# Mutating a nanobody against a polymerase beta nucleotidyltransferase domain

The target is a polymerase beta nucleotidyltransferase domain-containing protein from Chloroflexota.

Target sequence: MPTIAPEALAHYRATARRHAKEREQALVAYRERAWAVAKAATTLLKATYGVERVVLFGSLARNESCFPHSDVDLVAWGLPEHLHYRVVAQLLDLDTSIAIDLLRGEELSERLQRRIAAEGVEL

Starting nanobody, numbered sequentially rather than by an antibody scheme: DVQLQASGGGSVQAGGSLRLSCVASQNISINQAMGWYRQVPGSQRERVALIIADVILYAGSVEGRFTISRDNAKNSIYLQMNNLKPEDSAVYYCRALGRESYWGQGTQVTVSS

Modelled complex:
């Protein structure tokens, strides 16, 4: 087996570093976009639908490594149940590349209440 | 009902700029979600930019090239479109989002190679 020439090895390593940098930049860009969507959703919920309080939770709130397809997880208080699915449809229209999971705070399980209390970010 | 009047479309060479305007018939709260959408024949409308209070969203394909702004005194929003590309050619619509959505009539943007 021929040995790899020093120039070829250097090129391979430079390519690998570039791909890693590109992946990191994509994750940062996704997080920034997801936060913007979370803020836009919160303002819409409060201003248009009279929602009293919105909390972000889940991987975005925990500052975990986000995969580009992770949901924006929100819980809202003061949203009437009969409006919930209609509002979700409108929120998904904010950015088609970002899925929003919207829960009503009045219906949270005890387990989810504790999770939100531990990791939630007030918006 | 809110009536929206969009204007400012036209023809431009690639790399050029255009500025779209949308005037609302009634006072628009700073918290009213307003946006620009575009449509190519045979496709659904896609969101280009949205502004609500101090939050702005852009489609990835226009980020860095397009700027949405609001002038509350004139009940207007604007879309400054720089470095235009042929794929930006579309009919552009302004929209007020709320419990009921209102659309303006479209204004044609055509970008030549």
């Amino acid at each position: 087996m021929p040995t790899i020439a020093p120039e070829a090895l250097a090129h391979y390593r430079a390519t690998a570093r570039r791909h890693a940098k590109e992946r990191e930049q994509a994750l940062v860009a996704y997080r920034e976009r997801a936060w913007a969507v979370a803020k836009a959703a919160t303002t819409l919920l409060k201003a248009t639908y009279g929602v009293e309080r919105v909390v972000l939770f889940g991987s975005l709130a925990r500052n975990e490594s986000c995969f580009p397809h992770s949901d924006v997880d929100l819980v809202a208080w003061g949203l009437p149940e009969h409006l919930h699915y209609r509002v979700v449809a409108q929120l998904l229209d904010l950015d088609t590349s970002i899925a929003i999971d919207l829960l009503r705070g009045e219906e949270l399980s005890e387990r989810l209440q504790r999770r939100i209390a531990a990791e939630g970010v007030e918006l | 009902d809110v009536q929206l009047q969009a204007s400012g479309g036209g023809s431009v060479q690639a790399g050029g700029s255009l500025r779209l305007s949308c005037v609302a018939s009634q006072n628009i709260s700073i918290n009213q979600a307003m946006g620009w959408y575009r449509q190519v024949p045979g496709s659904q409308r896609e969101r280009v930019a949205l502004i609500i209070a101090d939050v702005i969203l852009y489609a990835g394909s226009v980020e860095g090239r397009f700027t949405i702004s609001r002038d509350n005194a004139k009940n207007s929003i604007y879309l400054q479109m720089n470095n235009l590309k042929p794929e930006d050619s579309a009919v552009y619509y302004c929209r007020a989002l709320g419990r009921e959505s209102y659309w303006g009539q479209g204004t044609q943007v055509t970008v030549s190679s």

All structures and binding effects described here are computed predictions, not laboratory measurements.

## Mutant 1

Problem: Is S101D, in the nanobody's CDR3, likely to harm binding?

Solution: No, it is likely beneficial. Ser101 only grazes the target's Gln90, whereas Asp101 hydrogen-bonds to it. A carboxylate is a good partner for a glutamine amide, which may explain the gain, although other contacts also shift. This mutant becomes the parent, the design on which further mutations are made.

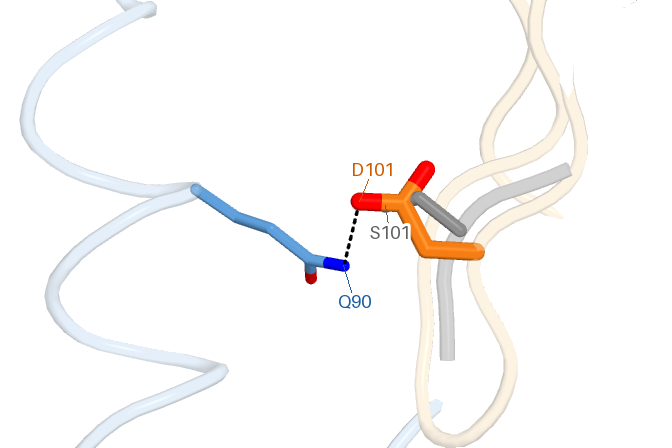
S101D near the target's Gln90, with the old binder laid onto the new pose, the old side chain gray, the new one orange and target residues blue. In every panel, a dashed line is a polar contact in that particular model; a bond that most other predictions lack is treated as absent in the text.

## Mutant 2

Problem: Might I52N, in CDR2, be expected to bind the target more poorly?

Solution: Yes, far poorer binding is expected. The parent's Ile52 rests against Thr43 and Leu44 on a target helix, and with asparagine the model finds no reliable pose. A polar amide probably suits this largely nonpolar patch badly. The parent stays.

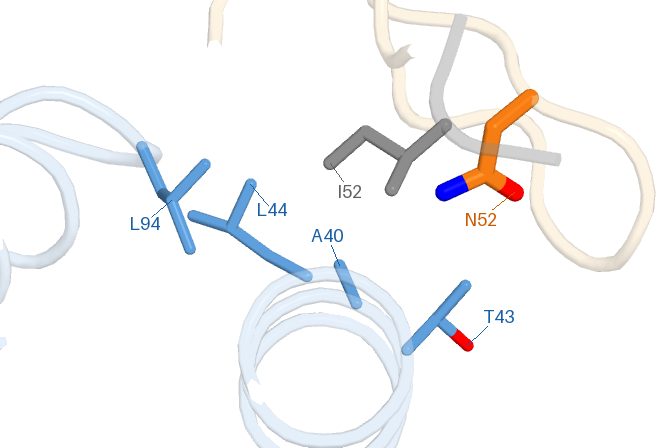
I52N with the target's Ala40, Thr43, Leu44 and Leu94.

## Mutant 3

Problem: How does I52L/R95Y, spanning CDR2 and CDR3, alter predicted recognition of the target?

Solution: Predicted recognition worsens greatly. The parent's Ile52 contacts the target's Thr43 and Leu44, and its Arg95 forms a salt bridge with the target's Asp93, but the mutant cannot be placed confidently. Leucine changes the branching and tyrosine removes the charge. Either could be responsible, and neither is kept.

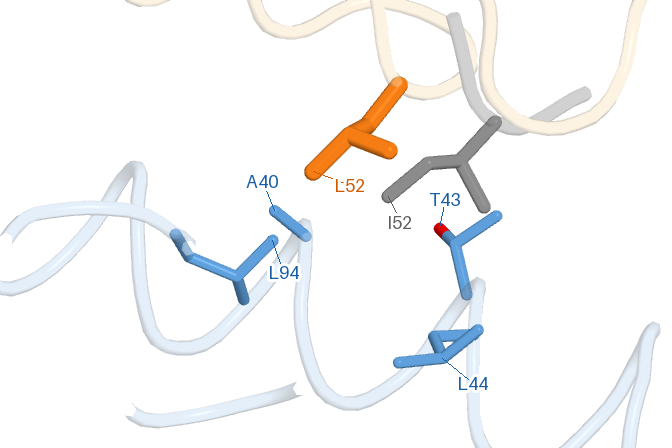
I52L with the target's Ala40, Thr43, Leu44 and Leu94.

## Mutant 4

Problem: Does I52P, in CDR2, leave the predicted affinity intact?

Solution: No, predicted affinity drops sharply. Ile52's packing against the target's Thr43 and Leu44 gives way to an uncertain pose. Proline is nonpolar, but its ring reaches less far and constrains the backbone, so shape probably matters too. The parent keeps isoleucine.

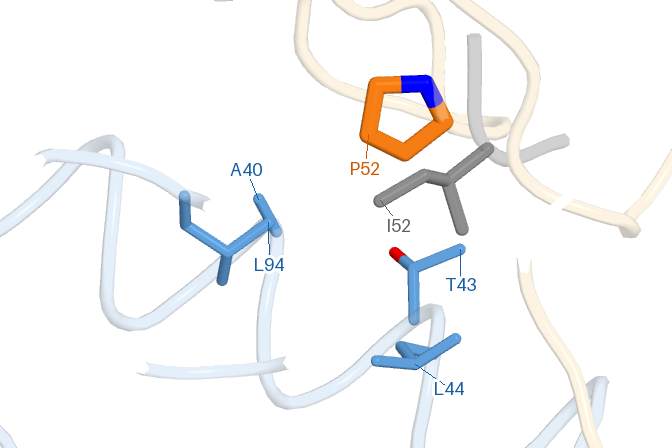
I52P with the target's Ala40, Thr43, Leu44 and Leu94.

## Mutant 5

Problem: Is L97F, in CDR3, likely to harm binding?

Solution: No, it is likely neutral. Leu97 lies against the target's Gln90, and the larger phenylalanine keeps that contact while reaching the target's Leu44. The nanobody's Leu57, however, loses the target's Leu94. There seems to be room for a ring but no net benefit, so the parent stays.

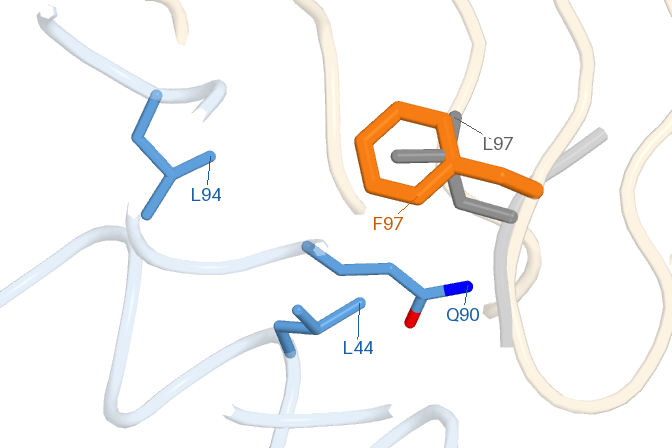
L97F with the target's Leu44, Gln90 and Leu94.

## Mutant 6

Problem: Might Q32G/D101S, spanning CDR1 and CDR3, be expected to bind more poorly?

Solution: Yes, poorer binding is expected. Gln32's faint contact with the target's Thr48 disappears, as does Asp101's hydrogen bond to the target's Gln90. The nanobody's Gly98 and Arg99 also lose hydrogen bonds to the target's Tyr49. Undoing the aspartate plausibly contributes, but glycine may loosen CDR1 as well. The pair is dropped.

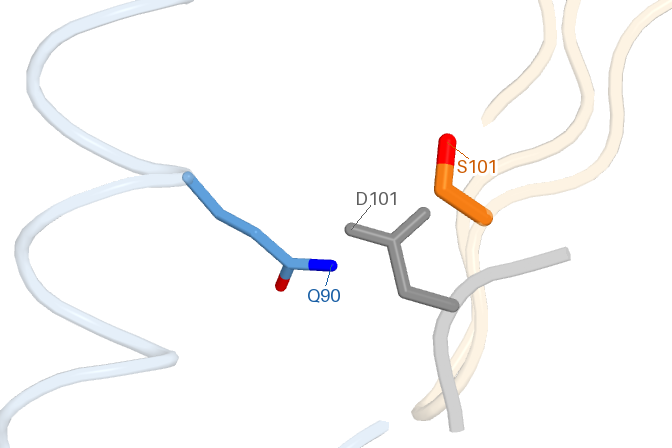
D101S with the target's Gln90.

## Mutant 7

Problem: How does R95Q, in CDR3, alter predicted recognition?

Solution: Predicted recognition becomes much worse. Arg95 pairs with the target's Asp93, and with glutamine no dependable pose emerges. Glutamine is polar but shorter and uncharged, which suggests that the salt bridge anchors the complex. Arginine stays.

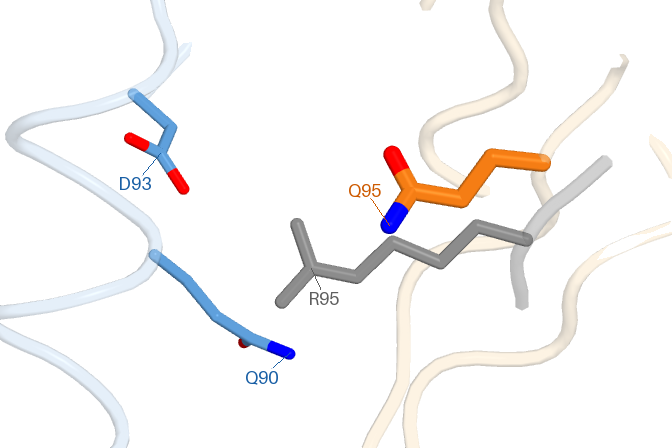
R95Q with the target's Gln90 and Asp93.

## Mutant 8

Problem: Does N31T/I52T, spanning CDR1 and CDR2, leave the predicted affinity intact?

Solution: No, predicted affinity drops. Thr31 contacts the target's Ala47 just as asparagine does. Thr52 touches the target's Ala40 and Thr43 but misses Leu44, and the nanobody's Val55 and Leu57 lose some packing. The smaller, more polar residue at 52 is the likelier cause, though the pair cannot establish that. Neither mutation is kept.

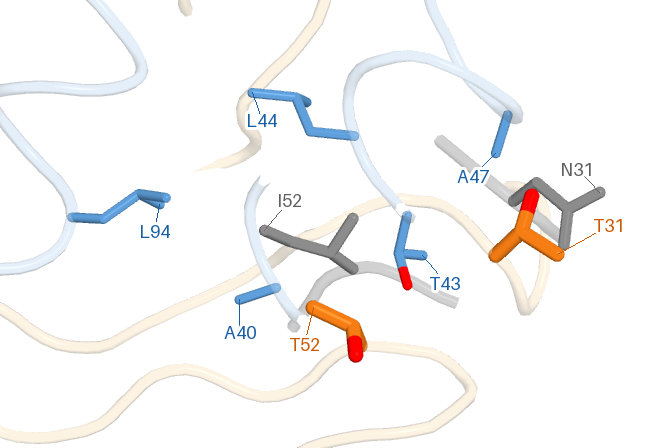
N31T/I52T with the target's Ala40, Thr43, Leu44, Ala47 and Leu94.

## Mutant 9

Problem: Is V55R, in CDR2, likely to harm binding?

Solution: Yes, it is likely very harmful. Val55 fits against the target's Lys39, Ala40 and Thr43, whereas arginine leaves the pose unresolved. A long, positive side chain probably fits poorly on this helix face, especially beside a lysine. The parent stays.

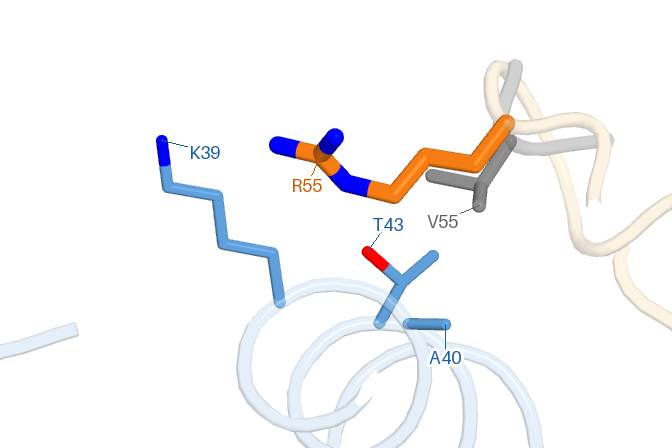
V55R with the target's Lys39, Ala40 and Thr43.

## Mutant 10

Problem: Might L97I, in CDR3, be expected to bind more poorly?

Solution: No, binding should be similar. Isoleucine trades leucine's packing against the target's Gln90 for light touches on Leu44, Thr48 and Gln90. As with phenylalanine, the position appears to tolerate a different hydrophobic shape. The parent keeps leucine.

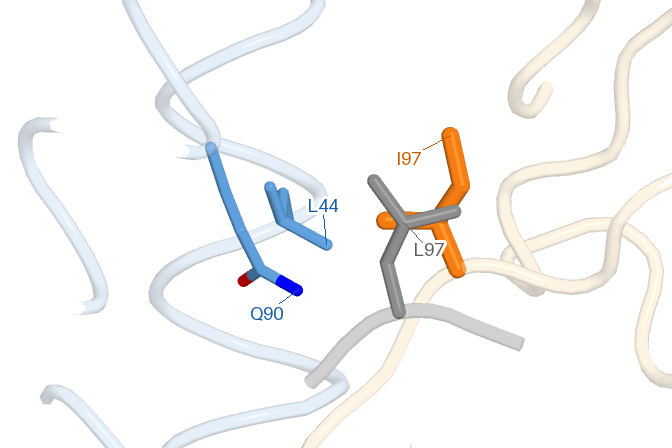
L97I with the target's Leu44 and Gln90.

## Mutant 11

Problem: How does V55R/E100Q, spanning CDR2 and CDR3, alter predicted recognition?

Solution: Predicted recognition worsens greatly. Arg55 retains valine's contacts with the target's Lys39 and Thr43 but loses Ala40. Gln100, like the glutamate it replaces, only brushes the target's Arg86. V55R alone is already predicted to be very harmful, so it probably accounts for the loss, and E100Q offers no rescue. Both are discarded.

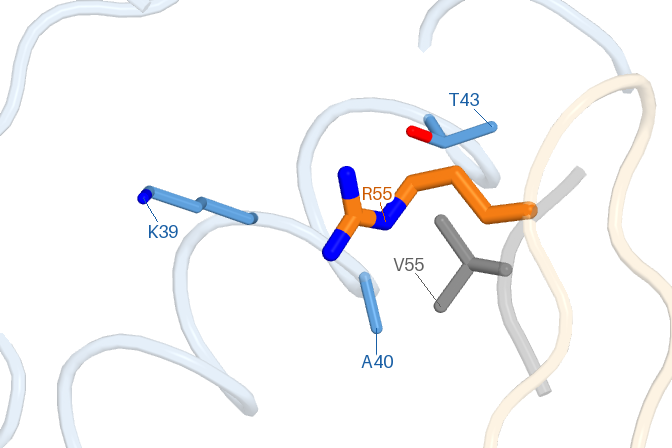
V55R with the target's Lys39, Ala40 and Thr43.

## Mutant 12

Problem: Does L97H, in CDR3, leave the predicted affinity intact?

Solution: No, predicted affinity drops. Histidine gives up leucine's packing against the target's Gln90 and merely skims Asp93. Because both phenylalanine and isoleucine are tolerated, polarity seems a likelier problem than size. The parent stays.

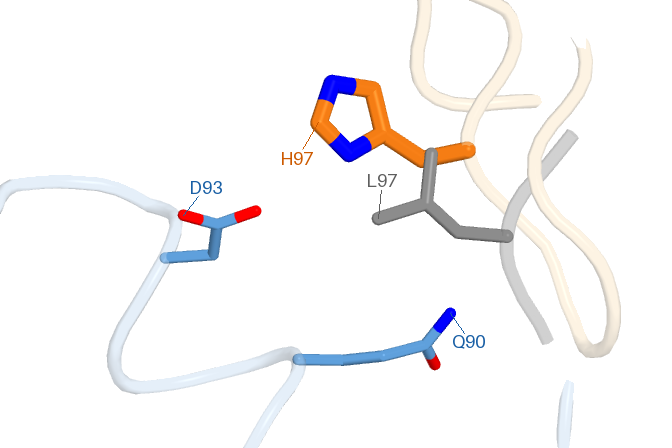
L97H with the target's Gln90 and Asp93.

## Mutant 13

Problem: Is L50W/L97M, spanning CDR2 and CDR3, likely to harm binding?

Solution: No, it is likely beneficial. Leu50 scarcely reaches the target's Leu94, while the broad ring of Trp50 packs against both Leu94 and Ala40. Met97 preserves leucine's contact with the target's Gln90. Fuller coverage of the nonpolar patch is a plausible explanation, but neither mutation is tested alone. Both pass into the new parent.

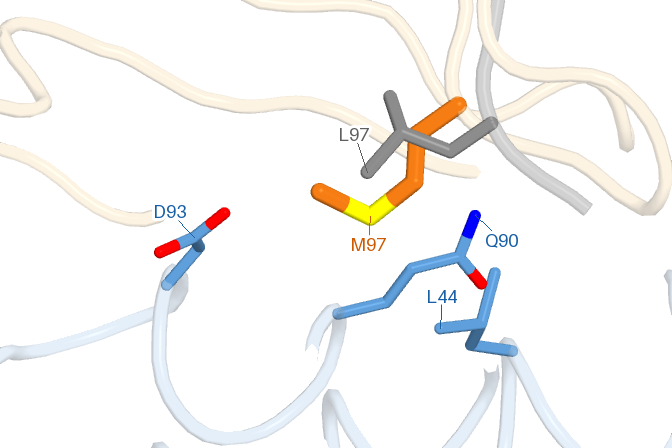
L97M with the target's Leu44, Gln90 and Asp93.

## Mutant 14

Problem: Might G98L, in CDR3, be expected to bind more poorly?

Solution: No, it should bind better. Gly98's backbone hydrogen-bonds to the target's Tyr49 and Gln90, and Leu98 keeps only the Gln90 bond. The nanobody's Trp50 gains a hydrogen bond to the backbone of the target's Asp93 but loses Ala40. These contacts do not clearly explain the gain; replacing a flexible glycine may steady the loop. This mutant becomes the parent.

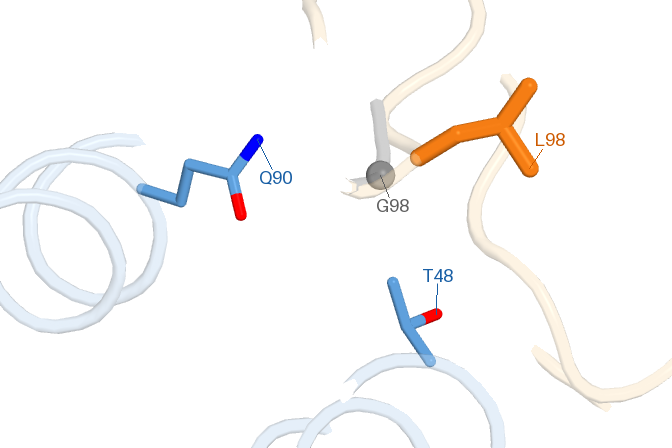
G98L with the target's Thr48 and Gln90.

## Mutant 15

Problem: How does Q32T, in CDR1, alter predicted recognition?

Solution: Predicted recognition is essentially unchanged. Gln32 only grazes the target's Ala47 and Thr48, and the shorter threonine makes no lasting contact. There is apparently little to lose at this edge of the interface. The parent stays.

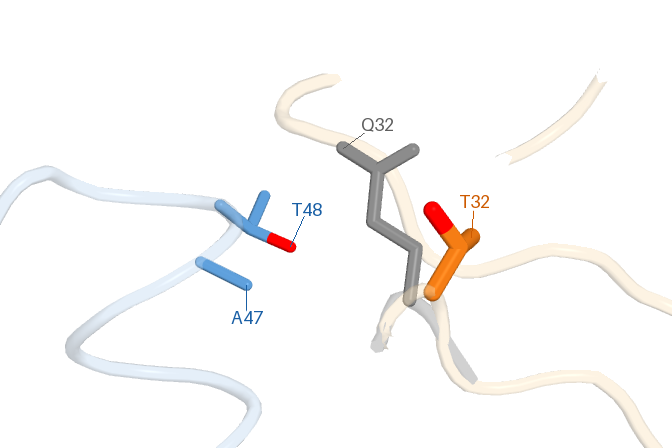
Q32T with the target's Ala47 and Thr48.

## Mutant 16

Problem: Does R95H, in CDR3, leave the predicted affinity intact?

Solution: No, predicted affinity falls steeply. Arginine's salt bridge to the target's Asp93 vanishes, and histidine finds no steady partner. The nanobody's Trp50 also loses its hydrogen bond to that aspartate's backbone. Histidine is short and mostly neutral, so all the replacements tried here point to a need for a long, positive side chain. Arginine stays.

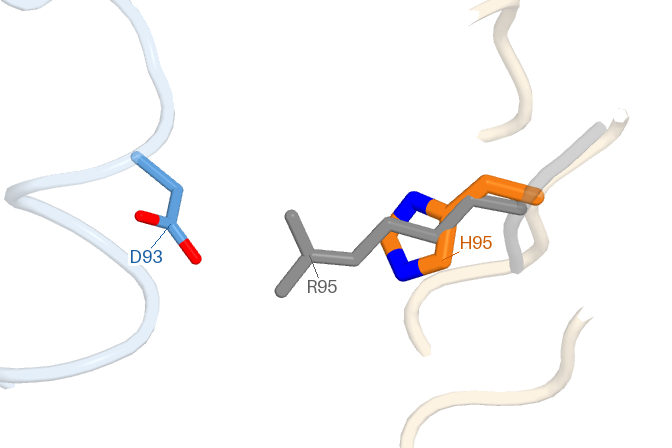
R95H with the target's Asp93.

## Mutant 17

Problem: Is Q32T/D101S, spanning CDR1 and CDR3, likely to harm binding?

Solution: No, it is likely neutral. Thr32 again loses glutamine's faint contacts with the target's Ala47 and Thr48. In this parent, Asp101 sits near the like-charged Asp93 of the target and no longer bonds to Gln90. Serine removes that possible repulsion and lightly touches Gln90, while the nanobody's Glu100 gains a salt bridge to the target's Arg86. Since Q32T alone also appears neutral, the aspartate's earlier advantage seems to depend on its surroundings. The parent stays.

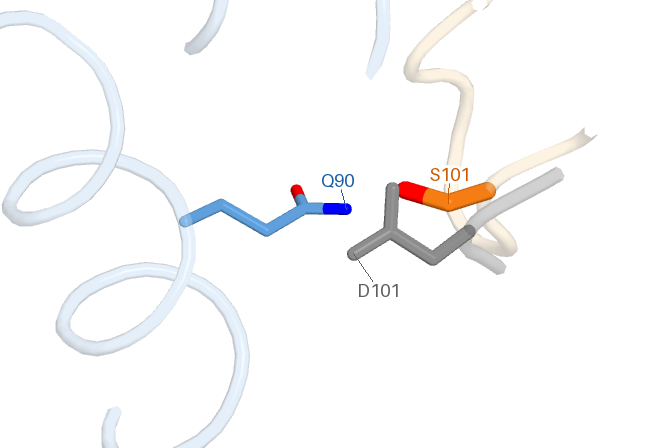
D101S with the target's Gln90.

## What the predictions favor

The best design is mutant 14, carrying L50W/L97M/G98L/S101D. It has a confidently modelled interface and is predicted to bind far better than the starting nanobody.

Final sequence: DVQLQASGGGSVQAGGSLRLSCVASQNISINQAMGWYRQVPGSQRERVAWIIADVILYAGSVEGRFTISRDNAKNSIYLQMNNLKPEDSAVYYCRAMLREDYWGQGTQVTVSS

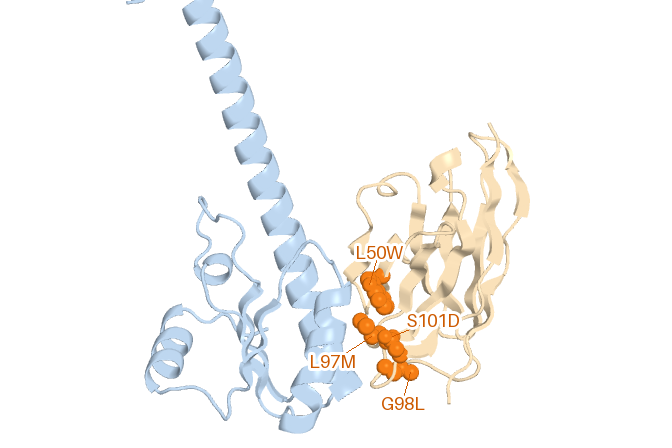
The final complex, with the target pale blue, the nanobody pale orange and the side chains that differ from the start as orange spheres.

The predictions favor nonpolar CDR2 side chains over the target's helical patch of Ala36, Val37, Ala40, Thr43 and Leu94. The nanobody's Ile52, Val55 and Leu57 supply these, joined by Trp50, whose benefit is seen only alongside Met97.

They also favor positive charge opposite the target's acidic residues. The nanobody's Arg95 pairs with the target's Asp93, and every mutant lacking this arginine is predicted to bind far worse. Framework Arg47 pairs with the target's Asp95, though that bridge comes and goes without tracking the outcome.

Near the target's Gln90, the models prefer a hydrophobic residue at nanobody position 97 and leucine over glycine at 98, where the backbone makes the hydrogen bond. The nanobody's Arg99 engages the target's Thr48 and Tyr49. Aspartate at nanobody position 101 appears helpful when it bonds to Gln90 and dispensable in the final setting, where position 32 also tolerates threonine.

On the nanobody, the predictions argue against polar residues or proline at 52, arginine at 55, histidine at 97 and any loss of the positive charge at 95.